Mutating a minibinder against a bacterial aldolase

The target, 2-dehydro-3-deoxy-phosphogluconate aldolase from Pseudomonadota: MVEGGLTVLEITLRTDCALEAVKRMREALPGASIGVGTVLTPAQYRQAEQVGADFVVTPGATEALYRYGVESPVPMLPGVSTISELMTGWQYGYRRFKFFPAESSGGAKAIKAFGAPIPEARFCPTGGITVDNAEDYLSLPNVICVGGSWLTPKGMVEAEDWEGIRELARQAAERFHH

The starting binder, 68 residues long: RRRAFYDSIELEGSIEQLIRALRILREVARERGLRLVVVPSDDPDSVYIPPDDDDDRPPLVVVVRVRR

The predicted pose of the binder on its target:
């Protein structure tokens, strides 16, 4: 498969940059939890293990990913958007899930419905969540966190505006913990 | 009731610049009793906060993208 080979090379190059960052950041930031996101295959999962990632996140969950992750010493947060994907992860022993993309997959209503057959499952929804709809998710007993808006300090890192970055971090910290 | 709505901070830069920024973020997290969570990713919408039964501190989530 010629296309498969070219696609693998592009994914590997991008993954290699993220993987080098994980290695260097773990060395520089002992005590931080450092994960690898957008893991699509067991091969990428293995690369995350090799660089010492603390966790792996997938946008969805295939049978191969569930199977690999359950045997790995590095925990996976599997992404799900349907009851069947949830049931599959549940049967492999996963208990916490990313619900993604949340708003386009039925939103808080879907997560509430999942709580009837599988009341112990816990969800971290992301994708389309704003200040206007976040409370719909936070009011659910089976939602453990909500990822929504973010602060993007355009140019601050390049300008090395370290005091600006510190102030932005303090603002973000206040929004997280009331 | 849970109040775990969080802002993801997205940073982009060289690895060296990102490490310096992350040390600042770690200092802020320590000041506020937060757990620093760093996710290197091409897609910030894939941001995740890992379940951790032993560390119940709220997270400060940072998505980093390495610029060449």
């Amino acid at each position: 498969m010629v296309e498969g080979g070219l696609t693998v090379l592009e994914i590997t190059l991008r993954t290699d940059c993220a993987l080098e960052a994980v290695k260097r950041m773990r060395e520089a930031l002992p005590g931080a939890s450092i994960g690898v996101g957008t893991v699509l295959t067991p091969a990428q999962y293995r690369q995350a293990e090799q660089v010492g990632a603390d966790f792996v996140v997938t946008p969805g969950a295939t049978e191969a990913l569930y199977r690999y992750g359950v045997e790995s010493p590095v925990p996976m947060l599997p992404g799900v958007s349907t009851i069947s994907e949830l049931m599959t992860g549940w049967q492999y022993g996963y208990r916490r899930f990313k619900f993604f993309p949340a708003e386009s997959s039925g939103g808080a209503k879907a997560i509430k419905a999942f709580g009837a057959p599988i009341p112990e499952a816990r969800f971290c929804p992301t994708g389309g969540i704003t200040v206007d709809n976040a409370e719909d998710y936070l009011s659910l007993p089976n939602v453990i966190c909500v990822g929504g808006s973010w602060l993007t300090p355009k140019g601050m890192v390049e300008a090395e505006d370290w005091e600006g970055i510190r102030e932005l971090a303090r603002q973000a910290a206040e929004r997280f913990h009331h | 009731r849970r109040r775990a709505f969080y802002d993801s901070i997205e940073l982009e830069g060289s690895i060296e610049q990102l490490i310096r920024a992350l040390r600042i973020l770690r200092e802020v997290a320590r000041e506020r009793g937060l757990r620093l969570v760093v996710v290197p990713s091409d897609d910030p919408d894939s941001v995740y906060i890992p379940p951790d039964d032993d560390d119940d501190r709220p997270p400060l989530v940072v998505v980093v993208r390495v610029r060449r």

The site spanned the target's strands around S33 and V146, the loop following V146, and helices carrying M25 and A169. The binder met it with strands, loops and one helix. Nothing here was made or tested in a laboratory; all structures and binding effects are predictions. Each design added binder mutations to the running best, initially the starting sequence, and was compared with it.

The first design made Y48->F, at a loop tyrosine that rested on the target's F55, V57 and L77. Predicted affinity stayed about level. The phenylalanine lay instead against target C124, T126 and C145 through G147, while binder P50 and P51 lost contacts, so gains and losses may have cancelled.

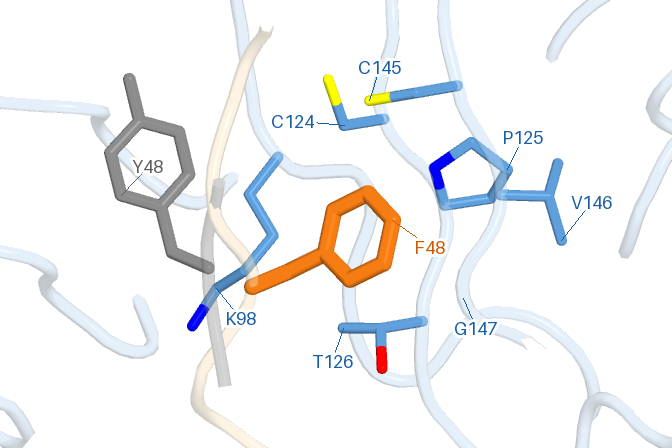
Y48->F near target C124, T126 and C145, with the old side chain gray, the new one orange and target residues blue. Throughout, dashed lines are the polar contacts of just the one model drawn; a bond that most other predictions lack is treated as absent in the text.

The next design combined L11->R, Y48->T, V64->Y and R67->E. On the target, L11 had touched P153 and V157, Y48 the F55 patch, and V64 M25, while R67 formed a salt bridge with E158. Predicted affinity decreased sharply, and no reliable pose emerged. Reversing a paired charge and disturbing hydrophobic packing were both plausible causes.

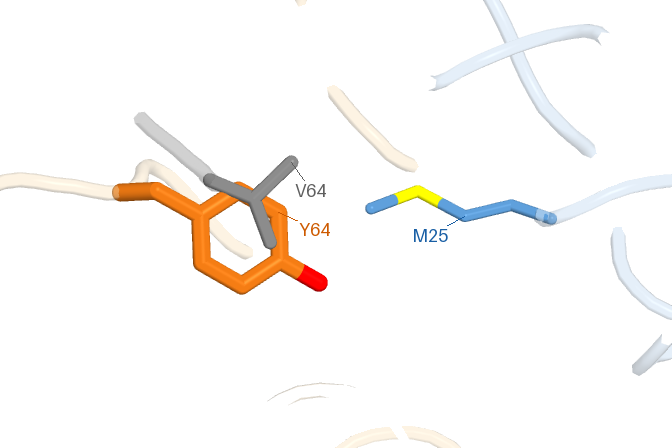
V64->Y beside target M25, overlaid on the earlier design's pose.

F5->H replaced a first-strand ring lying against the target's V131, A134, V146 and G148. There was little change in predicted affinity. Histidine touched target L138 instead, suggesting that a more polar ring could find alternative packing.

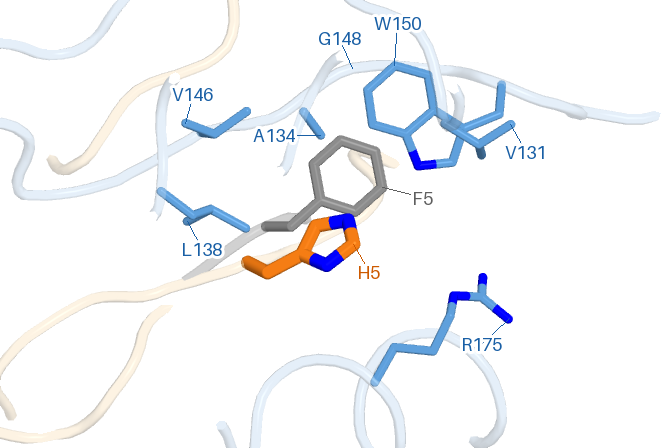
F5->H among target V131, A134, L138 and V146.

A4->L, I15->N, R20->T and P58->N came together. A4 had touched target C145 and paired with the backbone of V146, I15 had met target R24, R20 had met W162, and P58 had no stable partner. Predicted affinity held steady. Those contacts survived, L4 added a backbone bond to target I144, and N58 reached F176, but losses at binder R32, P50 and P51 may have offset this.

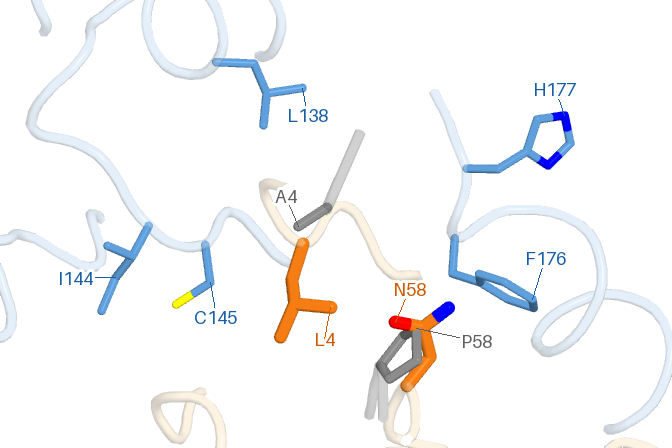
A4->L and P58->N with target I144, C145 and F176.

S46->I and P50->D changed a loop where the serine hydrogen-bonded to target T38 and K98 and the proline touched F55. The pair left predicted affinity essentially unchanged. Isoleucine packed against target G37, T38 and V57, apparently trading polar contacts for nonpolar ones, while aspartate only grazed R96.

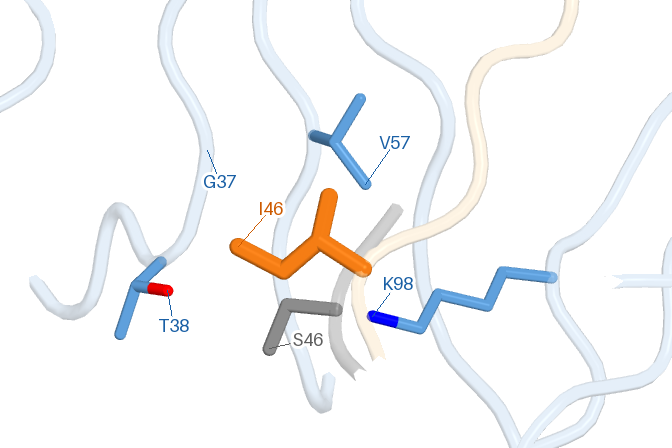
S46->I beside target G37, T38, V57 and K98.

S14->T altered a loop residue with no lasting target contact. Predicted affinity hardly moved. Threonine found no partner either, as might be expected of a conservative change away from the target.

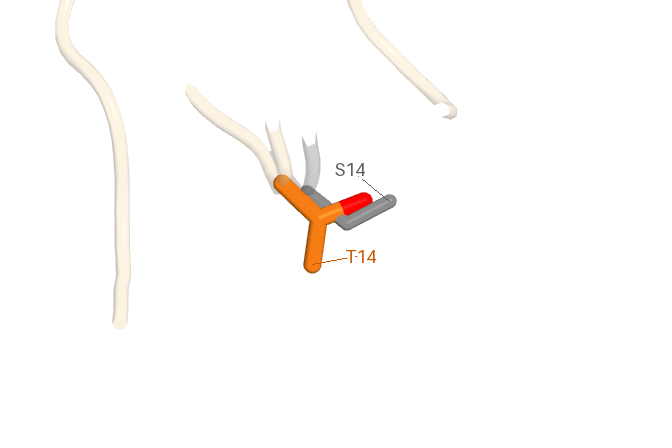
S14->T, with no target residue near enough to draw.

L25->Q and V38->E followed. The helix leucine had rested on target A169, and the valine's backbone had paired with target S33 and G35. A large decrease in predicted affinity resulted, with no dependable pose. Either polar side chain might have been costly to bury, and glutamate also favors strands less than valine does.

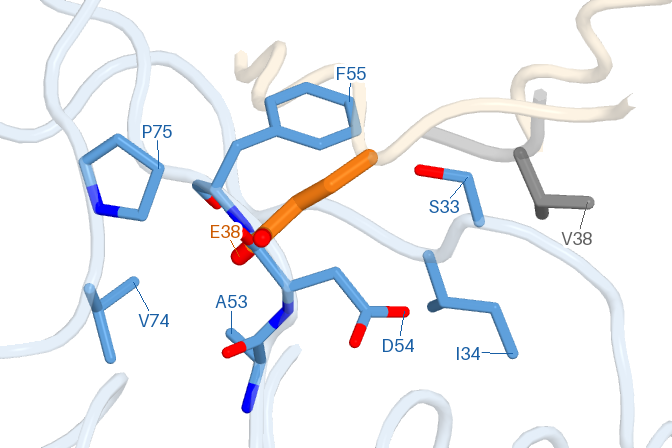
V38->E near target S33, I34 and F55, overlaid on the earlier design's pose.

Another design made A21->T, P50->K, L60->I and R68->K, whose original residues touched target I165, F55, F176 and, faintly, C17, respectively. Predicted affinity decreased. The pose was too uncertain to assign a cause, although the earlier aspartate design suggested that losing P50 was tolerable in itself.

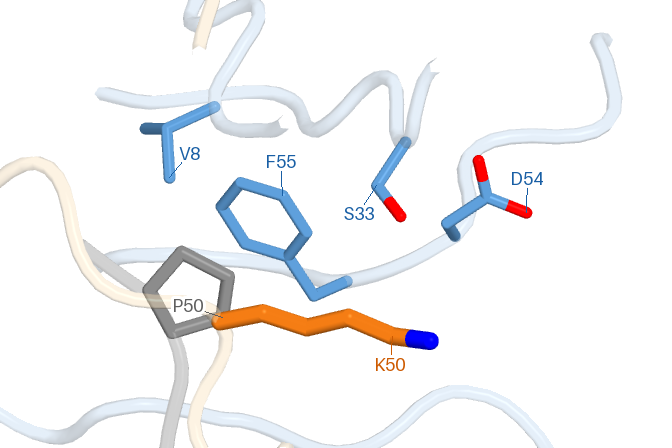
P50->K near target S33, D54 and F55.

Y6->I and Y48->M replaced two tyrosines, the first against target V146, G147 and F176, the second against F55, V57 and L77. Predicted affinity increased, and this design became the running best. I6 packed against target C145 and formed a backbone hydrogen bond with V146, while M48 reached L77, K98, C124, T126 and G147. Isoleucine suits strands, and flexible methionine may have fitted this patch better than a ring, but neither mutation was tried alone.

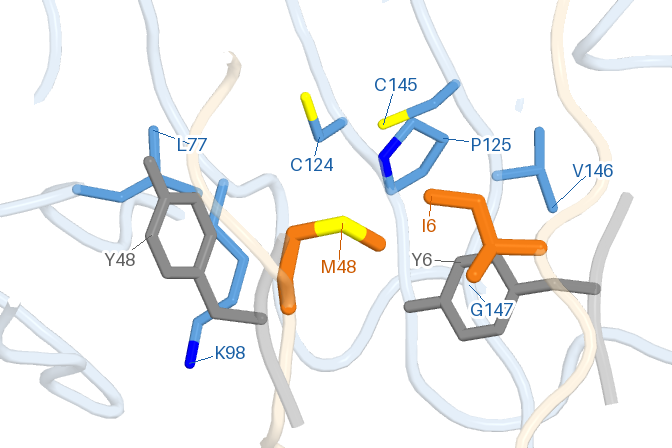
Y6->I and Y48->M with target L77, K98, C124 and V146.

On that background, I15->L and L18->A changed helix residues that touched target A21 and R24, and target M25, respectively. The result was a decrease in predicted affinity. The pose shifted: L15 kept its partners and added target L13, but A18 only brushed L13, and binder A4 lost its backbone bond to target V146. Alanine was probably too short to maintain the packing on M25.

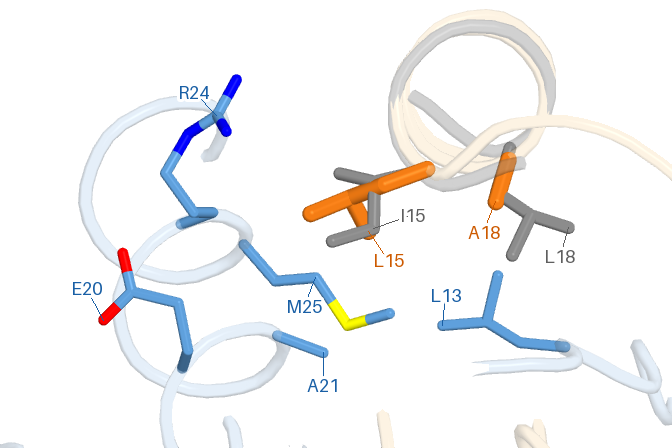
I15->L and L18->A with target L13, A21, R24 and M25.

E12->L replaced a second-strand glutamate that only skimmed target V157. Predicted affinity decreased steeply, and the binder could not be placed with confidence. So slight a contact did not explain this; the glutamate may have mattered to the binder's own fold.

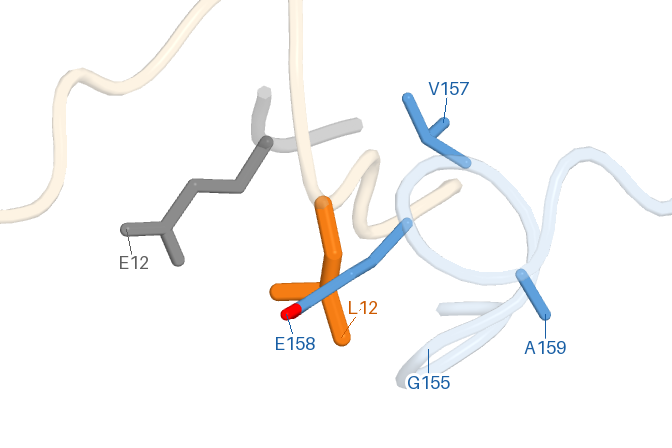
E12->L near target V157 and E158, overlaid on the earlier design's pose.

R3->G, E12->I, L18->K and L36->D were then combined. R3 had hydrogen-bonded to the target backbone at L140 and V143, E12 had grazed V157, L18 had met M25, and L36 had touched A32 and paired with S33. Predicted affinity decreased greatly, leaving no trustworthy pose. Another hydrophobic residue at position 12 could have been enough, though charges replacing two interface leucines were also suspect.

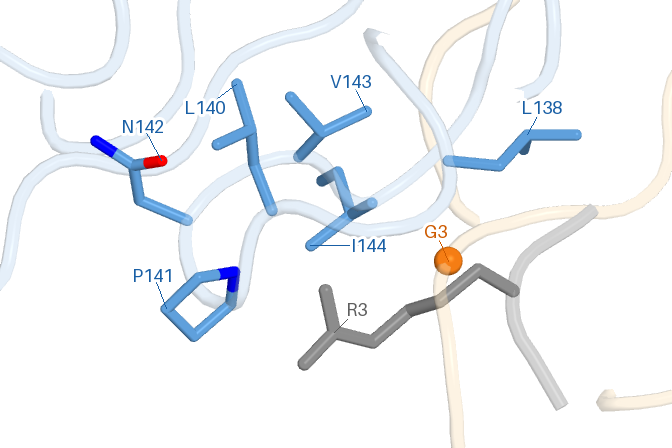
R3->G beside target L138, L140 and V143.

I24->P changed a helix residue lying against target W162 and R166. This brought an increase in predicted affinity and a new running best. Proline kept both partners, while binder V28 gained target R166 and binder L60 gained target A169. Proline usually disrupts helices, so a helpful local bend was possible, but the contacts did not establish a reason.

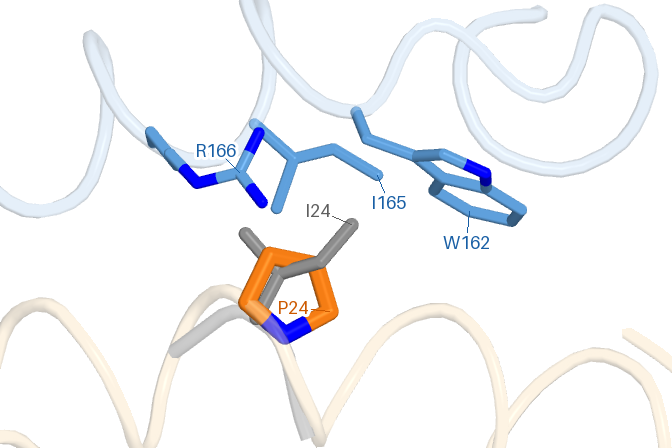
I24->P against target W162, I165 and R166.

Next came I9->V, A21->F, R26->A and S46->G. On the target, I9 had packed against L151, L168 and A169, A21 had lightly touched V157, W162 and I165, R26 had met L29, and S46 had contacted K98 and F100. Predicted affinity decreased. F21 spread across target M156, V157 and E160 through W162, as well as I165, but the three shortened residues lost most of their contacts. Those losses may have outweighed the added packing, or the ring may have crowded the site.

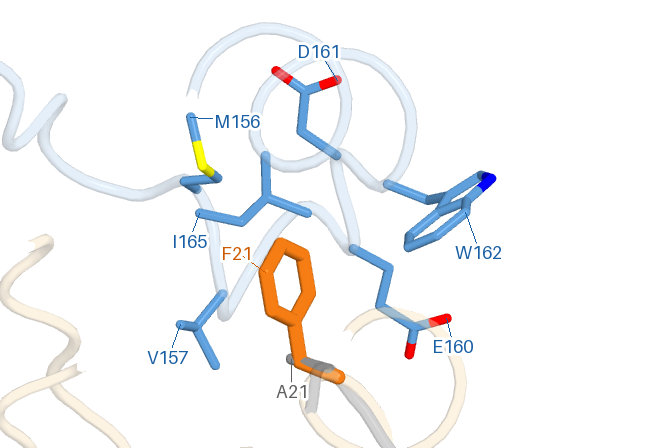
A21->F among target M156, V157, W162 and I165.

I15->T, L34->E, P40->V and P59->V were applied together. I15 had touched target E20, A21 and R24, L34 had met A173, P40 had rested on A18, A21 and V22, and P59 on F176. Predicted affinity increased, making this the running best. T15 retained target A21 and R24, and E34 had no steady partner. V40 formed backbone hydrogen bonds with target G35 and G37, and V59 formed one with E174. Unlike proline, valine has a backbone NH to donate, which plausibly helped extend the strand pairing, though no mutation was isolated.

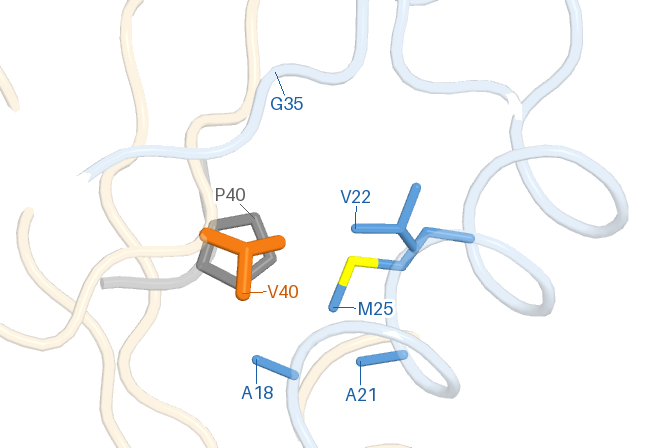
P40->V with target A18, V22 and G35.

That design was the best overall, with a confidently modelled interface and a large increase in predicted affinity over the start. It carried Y6->I, I15->T, I24->P, L34->E, P40->V, Y48->M and P59->V.

Its sequence: RRRAFIDSIELEGSTEQLIRALRPLREVARERGERLVVVVSDDPDSVMIPPDDDDDRPVLVVVVRVRR

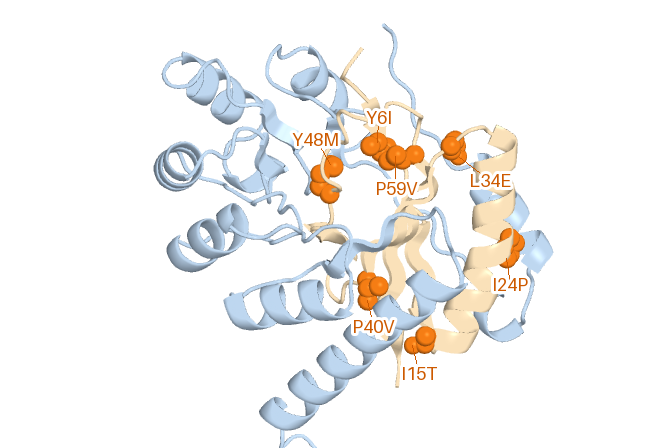
The final complex, with the target pale blue, the binder pale orange and side chains that differ from the start as orange spheres.

For this target, the predictions favor backbone pairing supported by hydrophobic packing. Binder positions 4 to 10 bonded along target V146 to L151, and positions 36 to 40 along S33 to G37, with strand-friendly isoleucine at 6 and valine at 38 and 40. They also favor leucines at binder 18, 22 and 25 facing target M25, L29 and A169, methionine at 48 reaching C124, and proline at 24 beside R166. Complementary charges lined the edges, including binder E16, E27 and R67 opposite target R24, R166 and E158.

The clearest change to avoid is a hydrophobic replacement for binder E12. With less certainty, since these mutations came in groups, the predictions also argue against enlarging binder A21, shortening packed side chains, and putting polar or charged residues at binder 11, 18, 25, 36 or 38.